# Side-chain recognition between a minibinder and interferon regulatory factor 1

The target was interferon regulatory factor 1 from Osteoglossocephalai.

Target sequence: MPSSRTRLRPWLEQKIESKSIPGLTWVDKGNKMFAIPWKHAARHGWEMDTDARIFMQWAVHTGKFKPGVTEPDPKTWKANFRSALNSLPDIKQVKDKSINKGSQAIRVYRMLEEVPKKKGTQPCLCSSF

Starting binder sequence: GLSKKERLRILAREHAENMVTAIIYAGDLKEEQKSRGLESVRDNLEDFADEFKPEDFDYFVDLVKDRLEELIEEVKRENQ

This is the structural model for those sequences.
């Protein structure tokens, strides 16, 4: 059951903090803005071991890729990561800081503050008296 | 021998199955995540657009979106 695995947002925070993936870094840590390398696979100089590393690691984490057993498929890894990230309500792309073209293509995202629901709407016991 | 429309439906099913799995692993699949997932289908497929004629890609995106919505609802029922 996938519900026991680390979800994408905490998984990303761990990967950013570990500094283990080149280009995956805070660009404004105070506002929880981070960059993901987003180079197209058709670009000259694209290398799977570095440019697809975050997508590969997410595929391993979710069981969609088993190194040495299943065939590498970085296009699918990126598509699945993109789909996962786009579905989250508490992570938003910062389009005006993203670079969509060239060898330095990056996407910038912001992790929004989680909305606590336990006391967000206080019961108004006093209004009944 | 499969028709073009049948090949597009098969491919759309494969993409939608990958998407629902990606969504399940990302978060808790509440209504906002379902809405965001469905609205993002075209963007999620951007790297594949060059493999299609433009009118076929529009049709393909619609097929993926329809199938994804079905799959999300199936998962939600199974979790209740």
């Amino acid at each position: 059951m996938p519900s026991s695995r680390t979800r994408l947002r905490p998984w990303l925070e761990q990967k950013i903090e570990s500094k283990s993936i080149p280009g995956l870094t805070w660009v404004d840590k105070g506002n929880k803005m981070f960059a993901i390398p987003w180079k197209h696979a058709a670009r000259h100089g694209w290398e799977m071991d570095t440019d697809a590393r975050i997508f590969m690691q997410w595929a391993v984490h979710t069981g969609k890729f088993k190194p040495g057993v299943t065939e590498p498929d970085p296009k699918t890894w990126k598509a699945n990561f993109r789909s996962a990230l786009n579905s989250l309500p508490d992570i938003k792309q910062v389009k005006d800081k993203s670079i969509n073209k060239g060898s330095q293509a990056i996407r910038v995202y912001r992790m929004l503050e989680e909305v606590p629901k336990k006391k967000g709407t206080q019961p108004c016991l006093c209004s009944s008296f | 021998g499969l028709s073009k429309k049948e090949r597009l439906r098969i491919l759309a099913r494969e993409h939608a199955e990958n998407m629902v799995t990606a969504i399940i692993y990302a978060g808790d699949l509440k209504e906002e995540q379902k809405s965001r997932g469905l609205e993002s289908v075209r963007d999620n497929l951007e790297d594949f657009a060059d493999e299609f004629k433009p009118e076929d890609f529009d049709y393909f995106v619609d097929l993926v979106k329809d199938r994804l919505e079905e799959l999300i609802e199936e998962v939600k029922r199974e979790n209740q």

All structures and binding effects described here were inferred by computation, not observed in experiments.

## Step 1. Positions 22 and 48

Glycine in place of Ala22 in the binder's first helix, with tyrosine in place of Phe48 in its second, was predicted to weaken binding. Ala22 had rested against the target's Asn80 and Ala84, whereas glycine only grazed Trp58 and Ala84. Tyr48 kept target Lys75 but lost Ala79. Removing a methyl group may have loosened both the fit and the helix, although neither mutation was tested alone.

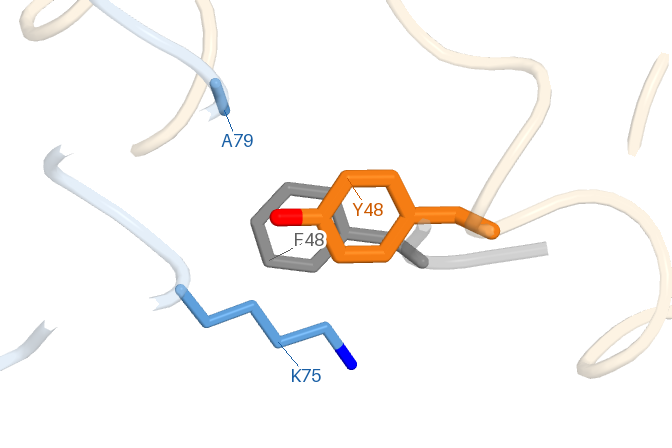
Tyrosine in place of Phe48 near target Lys75 and Ala79, with the old side chain gray, the new one orange and target residues blue. These views use one predicted model apiece and draw its polar contacts as dashes; the text follows the consensus of the predictions, so the two can differ.

## Step 2. Positions 26 and 40

With valine in place of Ala26 in the first helix and alanine in place of Ser40 in the second, the modelled interaction became much weaker. Ala26 had nestled among target Leu8, Ala84 and Leu88, its backbone hydrogen-bonded to that of Leu8. Valine kept these neighbors but lost the bond, and the salt bridge from binder Asp28 to target Arg7 disappeared. Ala40 still met target Asn86, so the likelier cause was extra bulk holding the backbones apart.

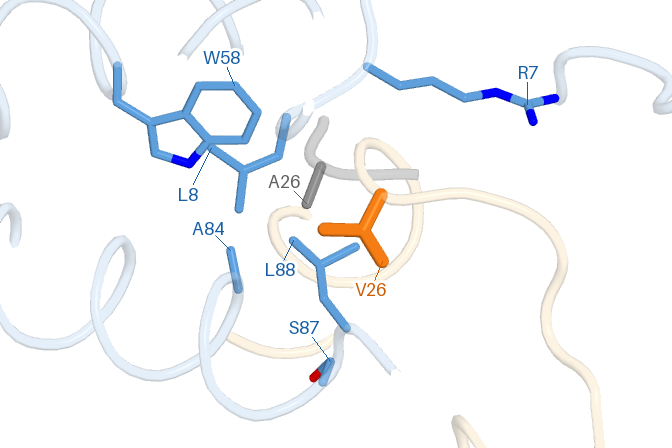
Valine in place of Ala26, with target Leu8, Ala84 and Leu88 among its neighbors.

## Step 3. Positions 19 and 51

Serine in place of Met19 in the first helix and tyrosine in place of Glu51 in the second were together computed to be highly unfavorable. The binder could no longer be placed reliably. Met19 had only skimmed target Ser83, while Glu51 had formed a salt bridge with target Lys75. Losing that charge may have mattered, but the cause remained uncertain.

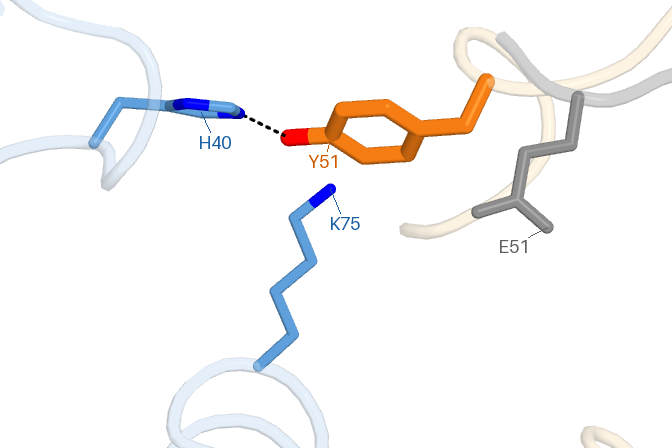
Tyrosine in place of Glu51, beside target His40 and Lys75.

## Step 4. Positions 18 and 26

Glutamine in place of both Asn18 and Ala26, in the first helix, was expected to hurt considerably. Gln18 made firmer contact with target Asn80, but Gln26 retained only Leu88 and lost the backbone bond to Leu8. The bridge from binder Asp28 to target Arg7 also broke. The resemblance to step 2 suggested little room at position 26.

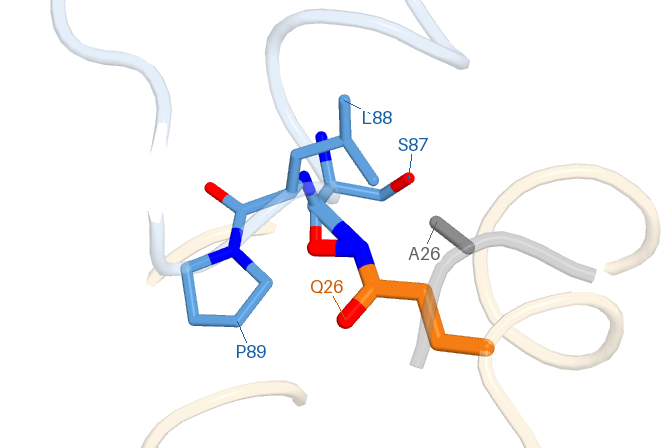
Glutamine in place of Ala26 near target Ser87, Leu88 and Pro89, with the old binder superposed on the new pose.

## Step 5. Positions 43 and 44

Alanine in place of Asp43 and glutamine in place of Asn44, neighbors in the second helix, were predicted to be strongly deleterious. No dependable binding arrangement emerged. Asp43 had formed salt bridges with target Arg82 and Arg107 and a hydrogen bond with Asn86, while Asn44 had hydrogen-bonded to Ser83 and Asn86. Deleting the carboxylate and lengthening the amide plausibly dismantled this network.

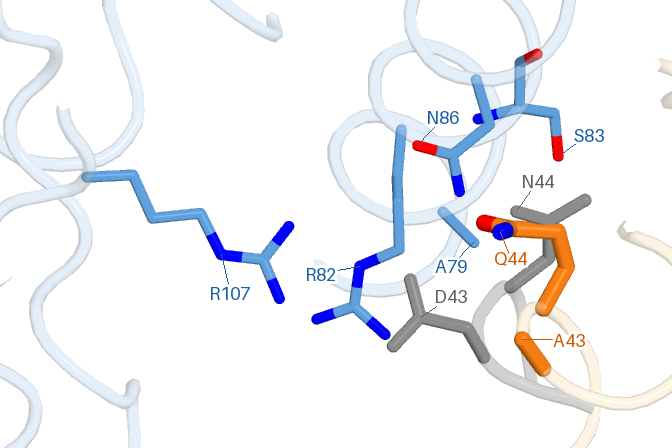
Alanine in place of Asp43 and glutamine in place of Asn44, near target Arg82, Ser83, Asn86 and Arg107.

## Step 6. Positions 18 and 28

The modelled interaction grew weaker with phenylalanine in place of Asn18 in the first helix and glutamine in place of Asp28 in the following loop. The ring lay against target Lys64, Thr76 and Asn80, which asparagine had only brushed. Uncharged Gln28, however, gave up the salt bridge to target Arg7 and found no lasting partner. The added surface apparently did not repay the losses.

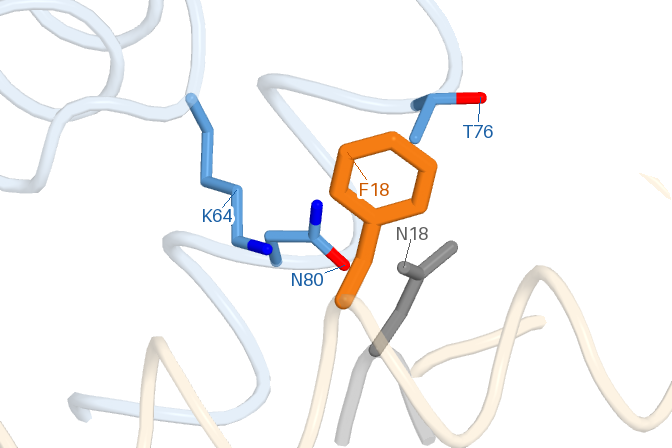
Phenylalanine in place of Asn18, beside target Lys64, Thr76 and Asn80.

## Step 7. Positions 25 and 32

Aspartate in place of Tyr25 in the first helix, with arginine in place of Glu32 in the loop, was predicted to strengthen binding. Tyrosine had leaned on target Pro2, Trp58 and Thr62. Aspartate kept Thr62 and added a salt bridge with Lys64, while Arg32 touched target Pro89 as glutamate had. An acid plausibly suited this basic patch, though its contribution was not isolated. Both mutations entered the parent sequence.

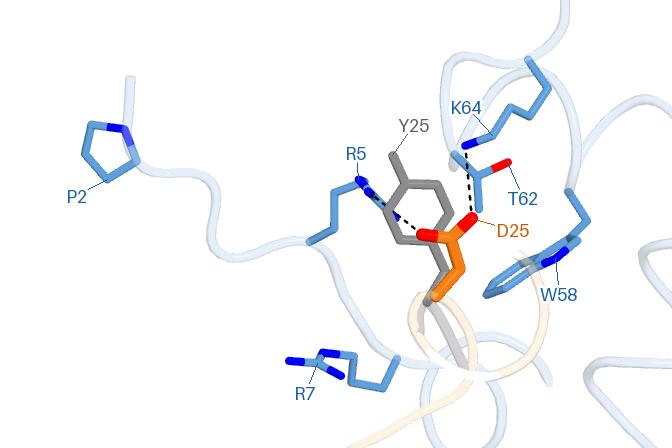
Aspartate in place of Tyr25, with target Pro2, Trp58, Thr62 and Lys64 among the surrounding residues.

## Step 8. Positions 25 and 36

Glutamate in place of Asp25 and, in the second helix, lysine in place of Arg36 were expected to hurt badly. The longer acid paired with target Arg5 instead of Lys64. Arg36 had hydrogen-bonded to the backbone of target Asn86 and Leu88 while lying against Ser87 and Pro89, and lysine held none of these. Conserving charge was insufficient, perhaps because lysine lacks arginine's broad array of hydrogen-bond donors.

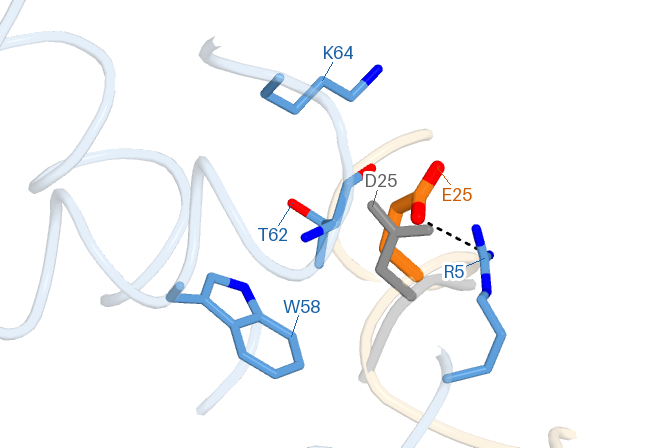
Glutamate in place of Asp25, near target Arg5, Thr62 and Lys64.

## Step 9. Positions 18 and 33

Tryptophan in place of Asn18, combined with arginine in place of Gln33 in the second helix, was computed to be unfavorable. Trp18 remained as marginal as asparagine. Arg33 abandoned glutamine's hydrogen bond to target Ser87, and binder Arg36 lost its bond to the Asn86 backbone. A new salt bridge from binder Glu31 to target Lys117 apparently could not compensate.

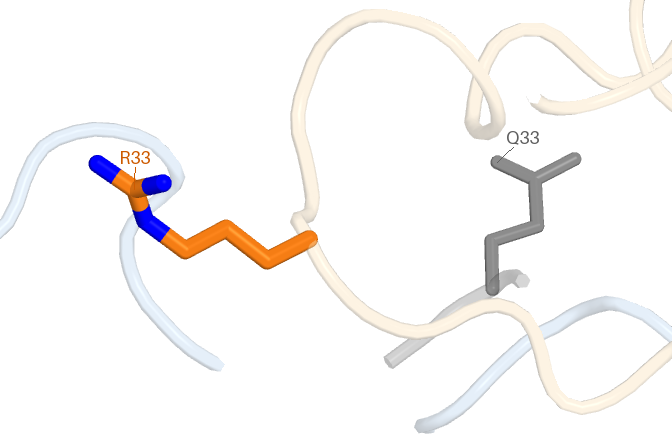
Arginine in place of Gln33, with the old binder superposed on the new pose and no target residue close enough to draw.

## Step 10. Positions 22 and 44

Methionine in place of Ala22 and tyrosine in place of Asn44 were predicted to weaken binding sharply. The model gave no trustworthy placement. Both original residues had sat close to one target helix, Ala22 at Asn80 and Ala84, and Asn44 at Ser83 and Asn86. Either larger side chain could have crowded that surface.

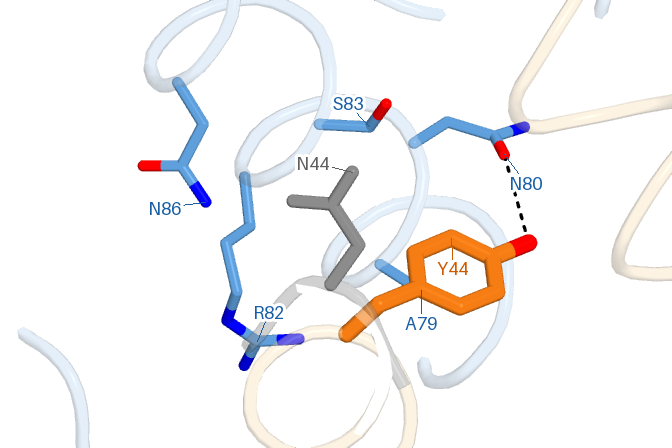
Tyrosine in place of Asn44, near target Ala79, Arg82, Ser83 and Asn86.

## Step 11. Positions 22 and 25

Serine in place of Ala22, with tyrosine in place of Asp25, was predicted to be neutral. The small hydroxyl hydrogen-bonded to target Trp58 and the Asn80 backbone. Tyr25 exchanged the Lys64 salt bridge for contact with target Arg5 and Trp58, and binder Asp28 lost its bridge to Arg7. Gains and losses may have cancelled, and the parent sequence was retained.

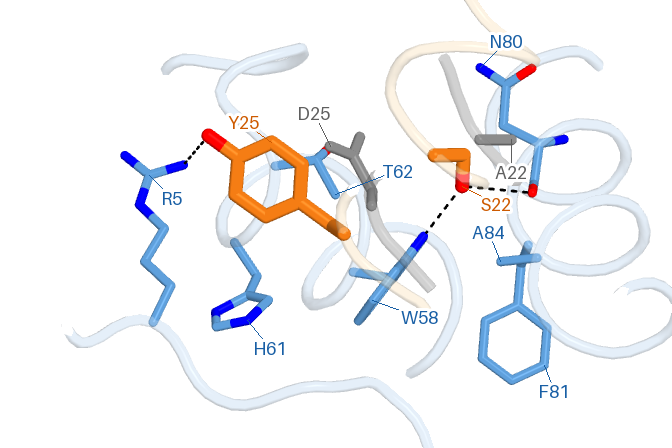
Serine in place of Ala22 and tyrosine in place of Asp25, near target Arg5, Trp58, Thr62 and Asn80.

## Step 12. Positions 32 and 44

Valine in place of Arg32 and tyrosine in place of Asn44 made the modelled interaction far weaker. Val32 lost target Pro89. Tyr44 lay against target Ala79 and Ser83 but forfeited asparagine's hydrogen bonds to Ser83 and Asn86. The binder settled differently and lost its links to target Arg7 and the Leu8 backbone, consistent with a ring too large for the site.

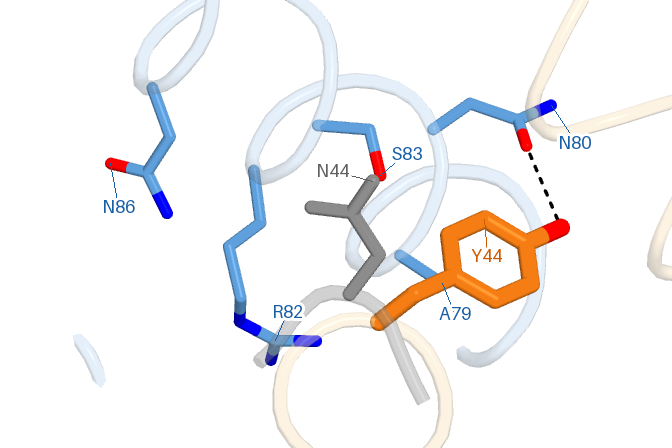
Tyrosine in place of Asn44, shown with target Ala79, Arg82, Ser83 and Asn86.

## Step 13. Positions 22 and 47

Histidine in place of Ala22, with glutamate in place of Asp47 in the second helix, was computed to be very unfavorable. His22 hydrogen-bonded to target Trp58 and Asn80, and Glu47 preserved the salt bridges to Lys78 and Arg82. Elsewhere, binder Asp28 and Glu46 lost their bridges to Arg7 and Arg82, respectively. Larger side chains may have made local contacts at the expense of the overall fit.

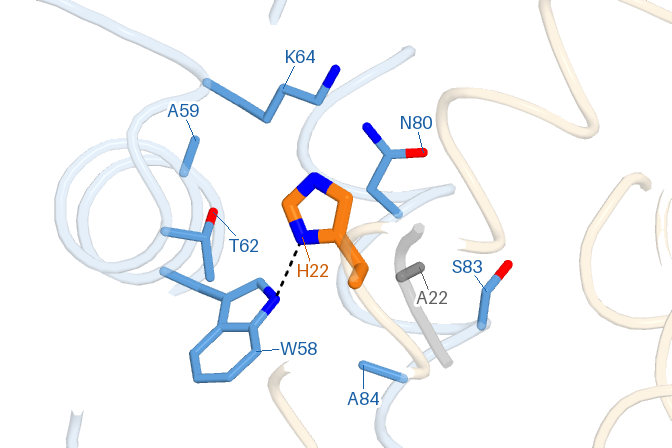
Histidine in place of Ala22, with target Trp58, Thr62, Lys64 and Asn80 nearby.

## Step 14. Positions 32 and 48

Predicted binding was essentially unchanged by glutamine in place of Arg32 and tyrosine in place of Phe48. Gln32 still met target Pro89, and Tyr48 covered both Lys75 and Ala79. The parent sequence stayed as it was. This tolerance suggested that positive charge at 32 was dispensable and that glycine had been the costlier mutation in step 1.

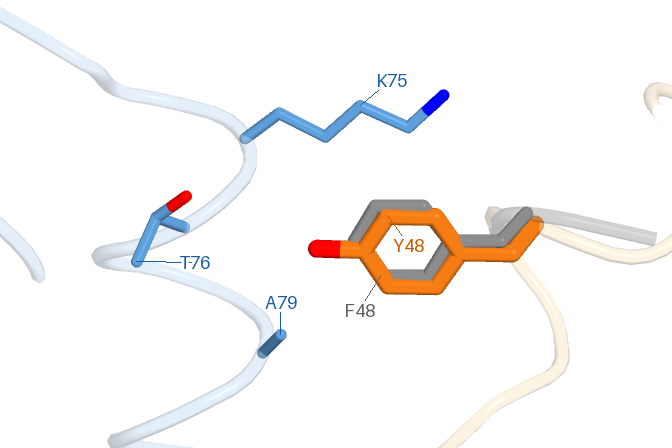
Tyrosine in place of Phe48, beside target Lys75, Thr76 and Ala79.

## Step 15. Positions 18 and 22

Isoleucine in place of Asn18 and leucine in place of Ala22 were predicted to be markedly deleterious. Ile18 scarcely reached the target, while Leu22 traded target Asn80 for Ser83. Binder Asp25 lost target Thr62 and Lys64, and Ala26 lost its backbone bond to Leu8. Bulk at position 22 again appeared to disturb nearby contacts.

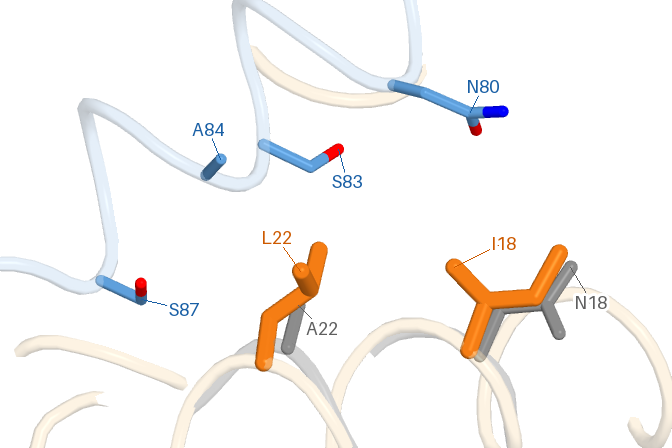
Isoleucine in place of Asn18 and leucine in place of Ala22 near target Asn80, Ser83 and Ala84, with the old binder superposed on the new pose.

## Step 16. Positions 22 and 47

Glycine in place of Ala22, paired with glutamate in place of Asp47, was expected to hurt. Glycine made only glancing contact, and the binder moved. Glu47 kept target Arg82 but left Lys78 for Trp38 and Arg107, while binder Asp43 lost its bonds to Arg82. The longer acid may have competed with its neighbor, although this loss had not appeared in step 13.

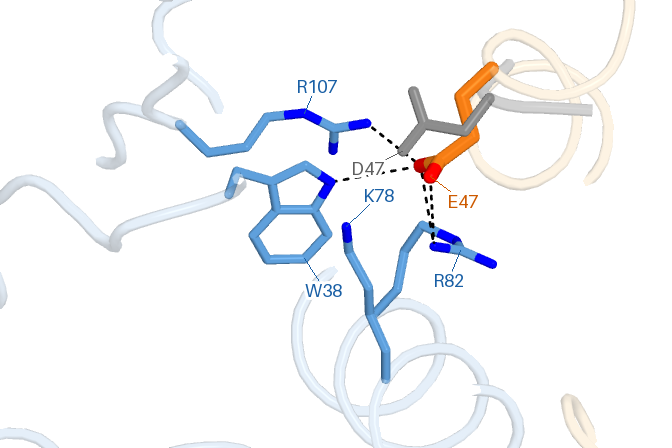
Glutamate in place of Asp47 among target Trp38, Lys78, Arg82 and Arg107, with the old binder superposed on the new pose.

## Step 17. Positions 25 and 44

The modelled interaction became much weaker with glutamate in place of Asp25 and aspartate in place of Asn44. As in step 8, Glu25 paired with target Arg5 instead of Lys64, and binder Ala22 lost target Ala84. Asp44 kept the hydrogen bonds to target Ser83 and Asn86. Partly burying a charge may have been costly, but the contacts did not explain so large an effect.

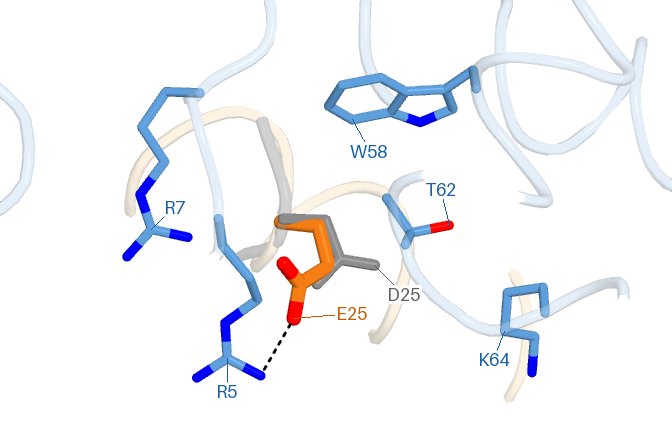
Glutamate in place of Asp25, shown with target Arg5, Arg7, Thr62 and Lys64.

## Step 18. Positions 23 and 30

Leucine in place of Ile23 in the first helix and glutamine in place of Lys30 in the loop were predicted to be beneficial. Leucine kept the contact with target Ser87. Gln30 settled against target Pro89, where lysine had found no stable partner, and binder Asp28 drew closer to Arg7. Leucine's helical preference or removal of a positive charge near a basic target could have helped. Both mutations were carried forward.

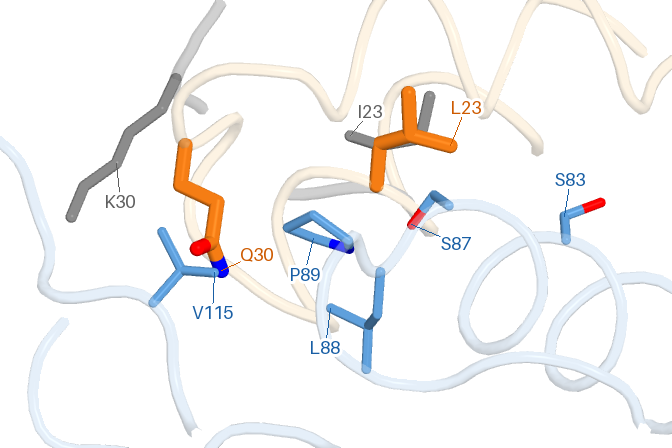
Leucine in place of Ile23 and glutamine in place of Lys30, near target Ser87, Leu88 and Pro89.

## The resulting design

The best design combined Leu23, Asp25, Gln30 and Arg32. Its interface was modelled with confidence, and its predicted binding was far stronger than that of the starting binder.

Final binder sequence: GLSKKERLRILAREHAENMVTALIDAGDLQERQKSRGLESVRDNLEDFADEFKPEDFDYFVDLVKDRLEELIEEVKRENQ

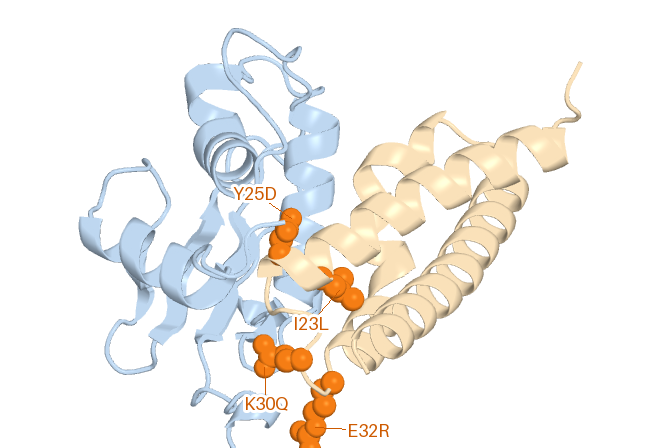
The final complex, with the target pale blue, the binder pale orange and side chains differing from the start shown as orange spheres.

## What the target wanted from a binder

Because mutations came in pairs, preferences at single positions remained inferences. The predictions favored acids facing the target's basic residues: binder Asp25 at Arg5 and Lys64, Asp28 at Arg7, Asp43 at Arg82 and Arg107, Asp47 at Lys78 and Arg82, and Glu51 at Lys75. Designs that neutralized positions 28, 43 or 51, or lengthened 25 or 47 to glutamate, fared worse.

They also favored small side chains where the chains approached closely. Alanine at binder position 26 permitted the backbone bond to target Leu8. Position 22 suited alanine and tolerated serine alongside Tyr25, whereas glycine and bulky residues accompanied weaker predicted binding.

Around target Ser83 to Leu88, the predictions favored the hydrogen bonds of binder Gln33, Arg36 and Asn44, and even conservative replacements at 36 and 44 appeared in much poorer designs. Leu23 against target Ser87, Gln30 and either arginine or glutamine at 32 against Pro89, and an aromatic ring at 48 over Lys75 and Ala79 completed the favored surface. Enlarging binder position 18 brought no predicted gain in any pairing, and new contacts were best avoided when they came at the cost of the established polar network.